Engineer: The target is the hydrolase TatD from a Candidatus Collierbacteria bacterium: MGEQRELLRKQCELALEHDLPVIVHTRNSLKKALEVLDGLKKMPRGQFHCFSHDEAGVKEVLSRGFCVSFCGNIAWSKRVARLVPLVPIERLLLETDSPFMLPGKRNEPSNVTITAQMIADLQGLSLKVVEEQTIKNAKALFKL

The starting design is a 64-residue minibinder: MSIVEFLSRRYGLTPDETEALRRLVERLREINSELASAIDLDGWVYFEINPAEYAARLRRRRAQ

Backbone model:
Amino acid sequence: MGEQRELLRKQCELALEHDLPVIVHTRNSLKKALEVLDGLKKMPRGQFHCFSHDEAGVKEVLSRGFCVSFCGNIAWSKRVARLVPLVPIERLLLETDSPFMLPGKRNEPSNVTITAQMIADLQGLSLKVVEEQTIKNAKALFKL
Amino acid sequence: MSIVEFLSRRYGLTPDETEALRRLVERLREINSELASAIDLDGWVYFEINPAEYAARLRRRRAQ
């Protein structure tokens, strides 16, 4: 438990050293991850990928400046789907917004086009607006 | 080939840039190896920094 917190701290400190964003994947450990992030000298920029927590969790990650992405989980869970409108379009990312995927490290087979359309419907926006804005968000986050 | 060699060739990195990438990848591997061994205890899935993004930024700085 303490070892895992220290390893997260080391990775975030490395990201800050190189001015790189972090990609955070949490299932049951959002509070613990936030405690580590809050203890850093500076809040790193990044995203919470495939977000699955709750409304309070959305507020917590947004208040710290993170972007949020959703994946195929919005098709499986009405609870998670209800979180989508809570993320301002300026903080939203799609799974393919990382411009550089390593071989063997591909995203889950979420069918990004279908997921993007579901997000657009939940946001009350056209697919084009969602795609254009999320590209802008990714460029800002990754400094492209 | 190694990930450092692959990315260095893909983005046309100089020797100094390749060394910078190598140091990052080595640090990431050390940290990720320890994190991966601990992940099932806490329900944490994964934390990552993407070395391909770093390699691309190194090249872009030279381009303008």

Where do they meet?

Analyst: All structures and binding outcomes here are computed predictions, not measurements. The binder's short strand pairs with the target's strand at Ile23 and His25. Its second helix lies along the target helix bearing Leu7, Gln11 and Leu14, while its first and third helices reach the target loop around Phe100 and Leu102.

Engineer: Would Ala52Ile be expected to raise or lower binding?

Analyst: Lower it, most likely. Ala52, in the binder's third helix, rests against the target's Phe100, and a branched side chain may not fit there. The variant has no reliable pose to confirm that.

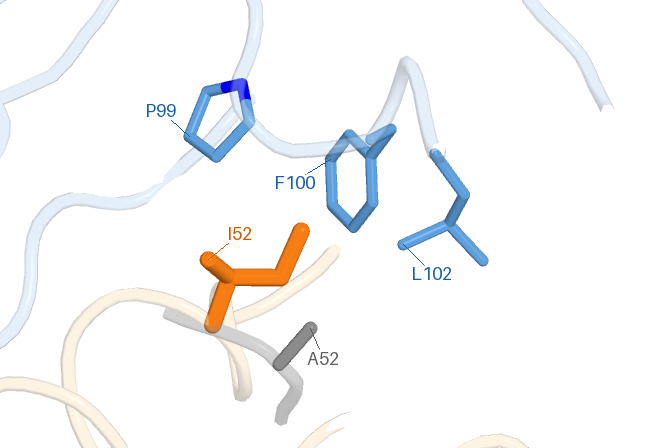
Ala52Ile beside target Phe100 and Leu102, with the old side chain gray, the new one orange and target residues blue. In every panel, a dashed line is a polar contact in that particular model; the text follows the consensus of the predictions, so the two can differ.

Engineer: What is your estimate for Leu35Ser?

Analyst: It likely impairs binding. Leu35, in the second helix, lies against the target's Gln4 and Leu7. Small, polar serine would give up that nonpolar cover, though the variant's placement is too uncertain to describe.

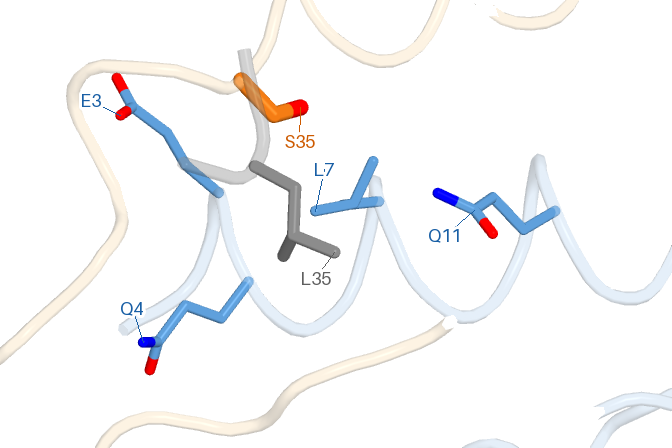
Leu35Ser near target Gln4 and Leu7.

Engineer: Is Trp44Asp + Tyr46Arg a weaker or stronger partner?

Analyst: Much stronger in the prediction, and it becomes the current lead. Trp44, in the loop before the binder's strand, spreads over target residues including Leu8, Lys32 and Ala33, whereas aspartate only grazes His25 to Arg27. Arg46 keeps the backbone pairing with the target's His25 but lacks tyrosine's hydrogen bond to Lys105.

The binder's Val45 now reaches target Ser29, and its Phe47 reaches Val36. Removing the bulky ring may let the strand settle, but this variant cannot separate the mutations.

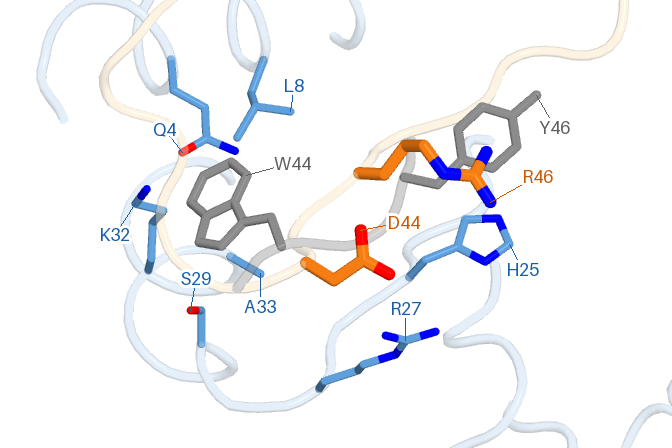
Trp44Asp + Tyr46Arg among target Leu8, His25, Arg27 and Lys32.

Engineer: Should Arg57Leu raise or lower binding against that lead?

Analyst: Raise it, most likely, so it is carried forward. Arg57, in the third helix, forms a salt bridge with the target's Asp19 and hydrogen bonds to the backbone of His18 and Asp19, but it also sits near the target's positive Arg45. Leucine simply leans on Asp19. Relief of charge repulsion may outweigh the lost bonds.

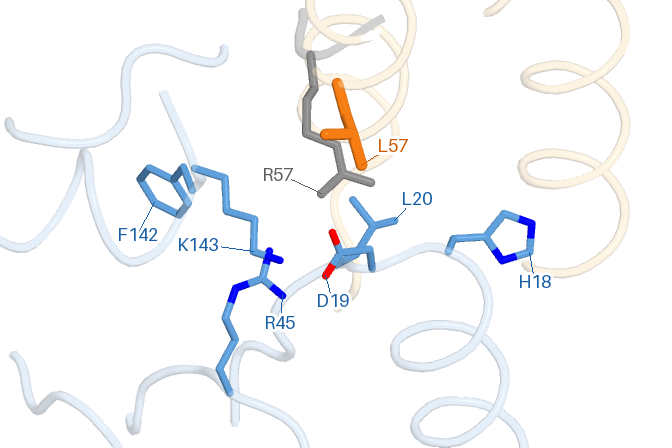
Arg57Leu near target His18, Asp19 and Arg45.

Engineer: How do you expect Leu24Phe to affect binding?

Analyst: It likely impairs it severely. Phenylalanine keeps this second-helix position's contacts with target Leu14 and His18 and adds Leu20, but the binder's Arg27 ends up near the target's like-charged Lys10. The ring may push the helix out of its preferred position despite touching more surface.

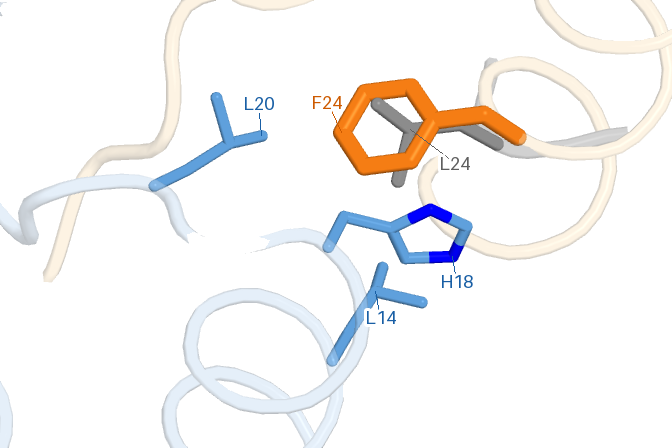
Leu24Phe against target Leu14, His18 and Leu20.

Engineer: Does Ala38Leu make a weaker or stronger partner?

Analyst: Stronger, the prediction suggests, and it joins the current lead. Ala38, in the loop after the second helix, touches only the target's Glu3. Leucine extends to Gln4 and Leu7 as well, plausibly covering nonpolar surface that alanine cannot reach.

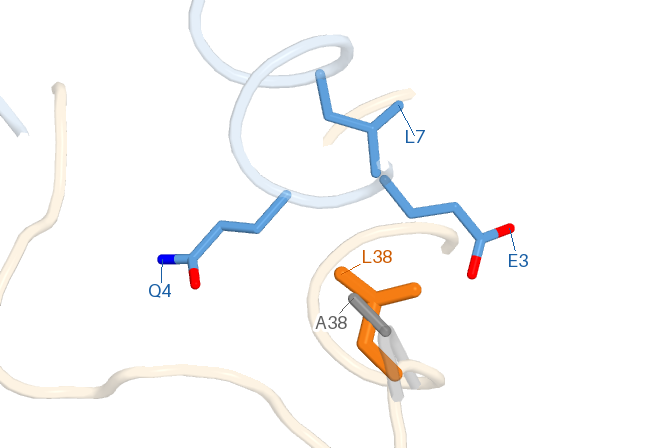
Ala38Leu beside target Glu3, Gln4 and Leu7.

Engineer: Would you expect Arg60Met to raise or lower binding?

Analyst: Lower it, most likely. Arg60, late in the third helix, hydrogen bonds to the backbone of the target's Lys143 and touches Leu144. Methionine keeps Leu144 and adds Phe100 but cannot donate that bond, which may matter more. Contacts also shift in the binder's distant loop, so the cause is uncertain.

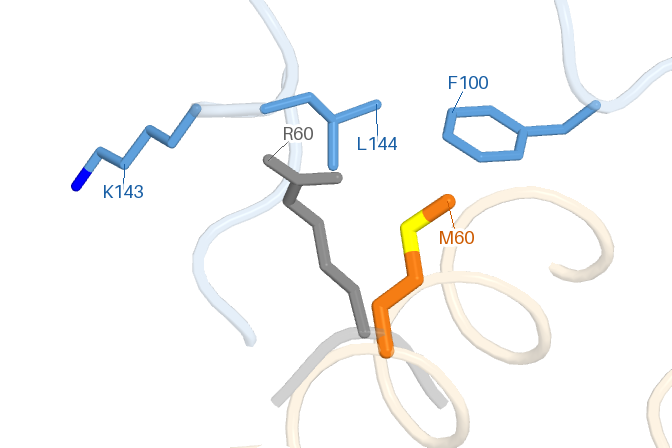
Arg60Met near target Phe100, Lys143 and Leu144.

Engineer: What is the estimate for Leu24Ile + Asn32Asp?

Analyst: The pair likely impairs binding. Both sit in the second helix. Ile24 keeps the target's His18 but loses Leu14, and Asp32 loses asparagine's hydrogen bond to the target's Gln11. Aspartate brings a charge and lacks the amide's hydrogen bond donor. Either mutation could be responsible.

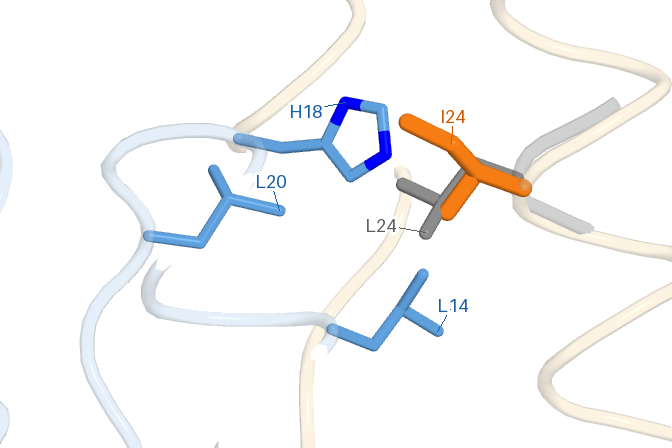
Leu24Ile near target Leu14, His18 and Leu20.

Engineer: Is the Glu48Ala variant weaker or stronger?

Analyst: Far weaker, by prediction. In the current lead, this strand residue pairs its backbone with the target's Ile23, hydrogen bonds to His25 and forms a salt bridge with Lys105. Alanine yields no dependable pose, suggesting that the carboxylate helps hold the strand in place.

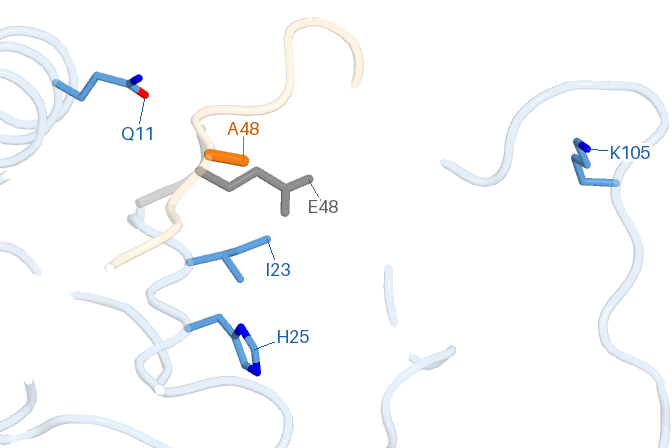
Glu48Ala near target Ile23, His25 and Lys105.

Engineer: Which way should Tyr54Ser move binding?

Analyst: Sharply down, most likely. Tyr54, in the third helix, covers the target's His18 and Leu20, while serine touches only Leu20. The broad aromatic ring probably fills space that a short polar group leaves open.

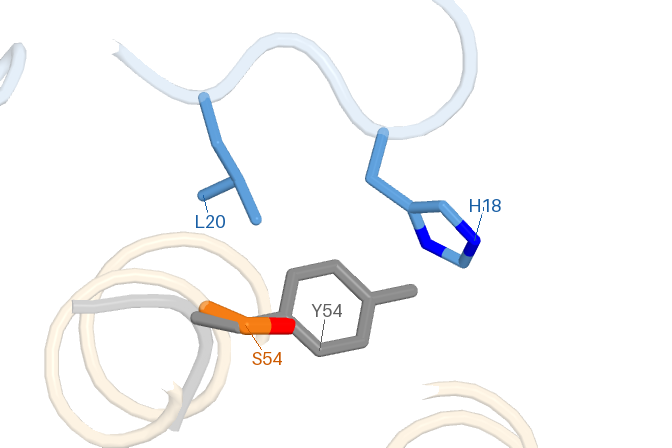
Tyr54Ser beside target His18 and Leu20.

Engineer: Do you estimate that Glu53Ala improves, impairs or maintains binding?

Analyst: It likely maintains it, and Glu53 stays. Both side chains touch the target's Phe100 and Phe142 from the third helix, so the charged tip seems to add little. The binder's Ile3 and Phe6 lose contact with target Pro103 at no evident cost.

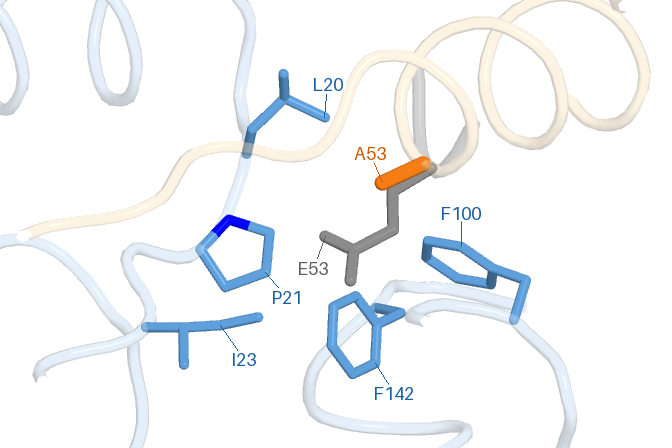
Glu53Ala near target Phe100 and Phe142.

Engineer: Is Leu38Phe a weaker or stronger partner?

Analyst: Weaker, it appears from the prediction. The ring touches the same target residues, Glu3, Gln4 and Leu7, but the binder's nearby Leu41 loses target Gln4, and its Asp42 and Asp44 lose hydrogen bonds to target Ser29 and Asn28. Leucine may be large enough to cover the patch without disturbing the loop.

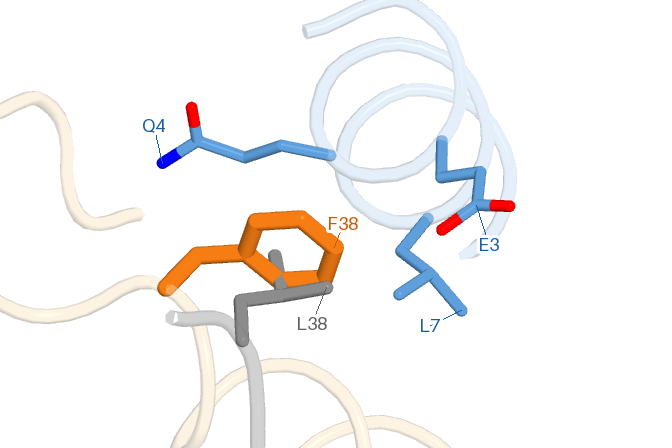
Leu38Phe near target Glu3, Gln4 and Leu7, with the old binder laid onto the new pose.

Engineer: Would Leu57Gln be expected to raise or lower binding?

Analyst: Neither; it would likely leave binding unchanged, so Leu57 remains. Glutamine trades leucine's packing against the target's Asp19 for hydrogen bonds to the backbone of His18 and Asp19. Since both neutral residues do equally well, the earlier gain probably comes from removing arginine's charge.

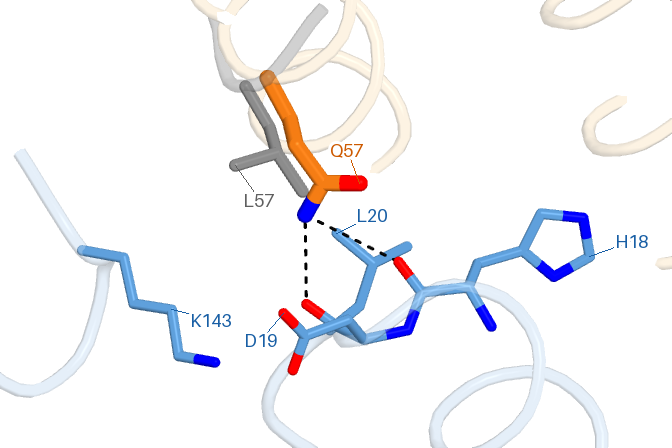
Leu57Gln beside target His18 and Asp19.

Engineer: And your estimate for Arg46Tyr, which restores the starting residue?

Analyst: It likely impairs binding. Both residues pair with and lie against the target's His25, so the local contacts do not explain it, although the binder's Asp42 loses hydrogen bonds to target Gln4 and Ser29. Arg46 evidently helps in this lead, while Asp44's own contribution remains unknown.

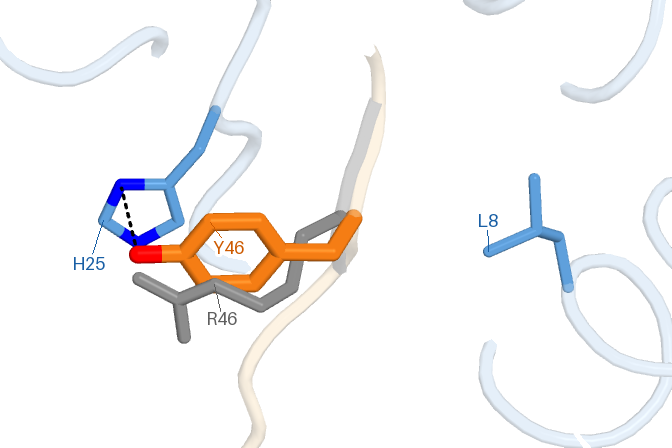
Arg46Tyr near target Leu8 and His25.

Engineer: Is Arg27Leu + Phe47Met weaker or stronger?

Analyst: Predicted to be weaker. In the second helix, Leu27 still touches the target's Leu14 but forfeits arginine's salt bridge with Glu17. In the strand, Met47 occupies phenylalanine's pocket among target Leu8, Cys12, Val24, Ala33, Val36 and Leu37, but misses Val22. The lost charge pair, a looser fit or both could be the cause.

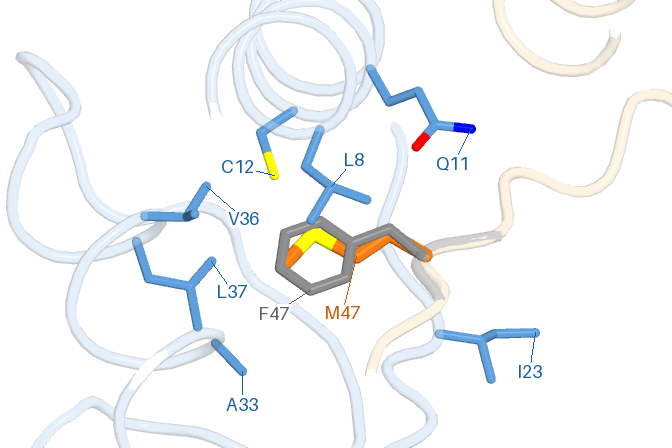
Phe47Met among target Leu8, Cys12, Ala33, Val36 and Leu37.

Engineer: Should Leu28Ile raise or lower binding?

Analyst: Neither, most likely, and Leu28 is kept. Isoleucine at this second-helix position only brushes the target's Leu14, which leucine contacts firmly. The binder's Ile49 picks up contact with Leu14, perhaps compensating.

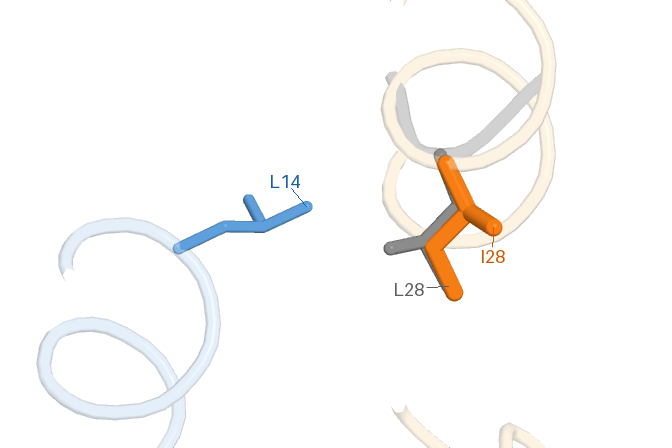
Leu28Ile beside target Leu14.

Engineer: What do you expect from Tyr11Asn?

Analyst: It likely maintains binding, so the lead stands. Tyr11, in the first helix, by now only skims the target's Pro99 and Phe100, and asparagine makes no lasting contact. There seems to be little to lose here.

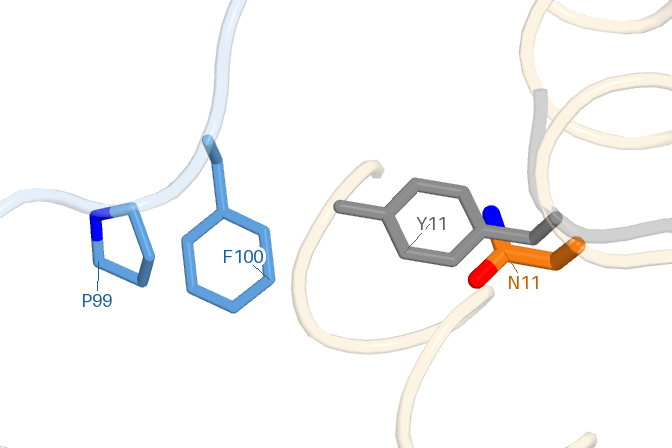
Tyr11Asn near target Pro99 and Phe100.

Engineer: Does Asn32Thr give a weaker or stronger partner?

Analyst: Weaker, according to the prediction. Threonine hardly reaches the target's Gln11 and loses the hydrogen bond, as aspartate does in the earlier pair. Asparagine's length and neutral amide probably suit that partner.

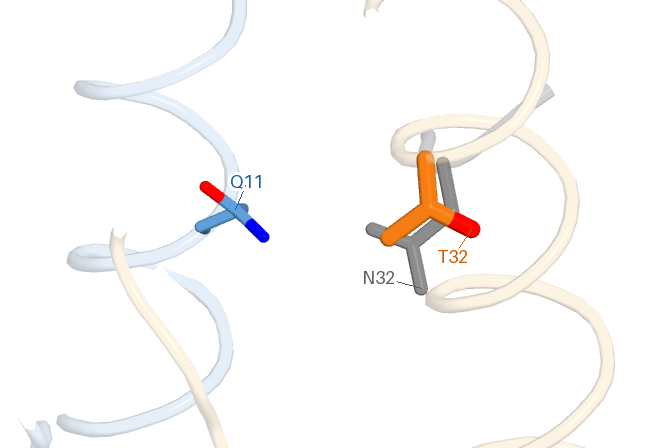
Asn32Thr beside target Gln11.

Engineer: Which design comes out best overall?

Analyst: The one carrying Ala38Leu + Trp44Asp + Tyr46Arg + Arg57Leu, which has a confidently modelled interface and is predicted to bind far better than the start: MSIVEFLSRRYGLTPDETEALRRLVERLREINSELASLIDLDGDVRFEINPAEYAALLRRRRAQ

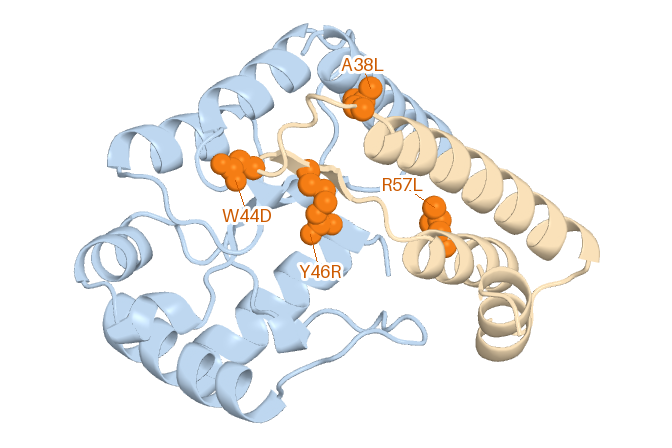
The final complex, with the target pale blue, the binder pale orange and side chains that differ from the start as orange spheres.

Engineer: So what does this target want from a binder?

Analyst: The predictions favor a strand paired with the target's Ile23 and His25. On it, the binder's Glu48 supplies a carboxylate for target His25 and Lys105, Phe47 fills a nonpolar pocket, and arginine does better than tyrosine at 46. Asp44 belongs to the best combination, though it is never assessed alone.

Along the target's helix, they favor leucines at binder positions 24, 35 and 38, with an amide at 32 for target Gln11. The binder's third helix does best with a small residue at 52, a broad ring at 54, a neutral side chain at 57 and a long hydrogen bond donor at 60. Positions 11, 28 and 53 tolerate the substitutions tried.

They disfavor phenylalanine at binder positions 24 and 38, extra bulk at 52, trimming the side chains at 35, 48 or 54, and positive charge near the target's Arg45.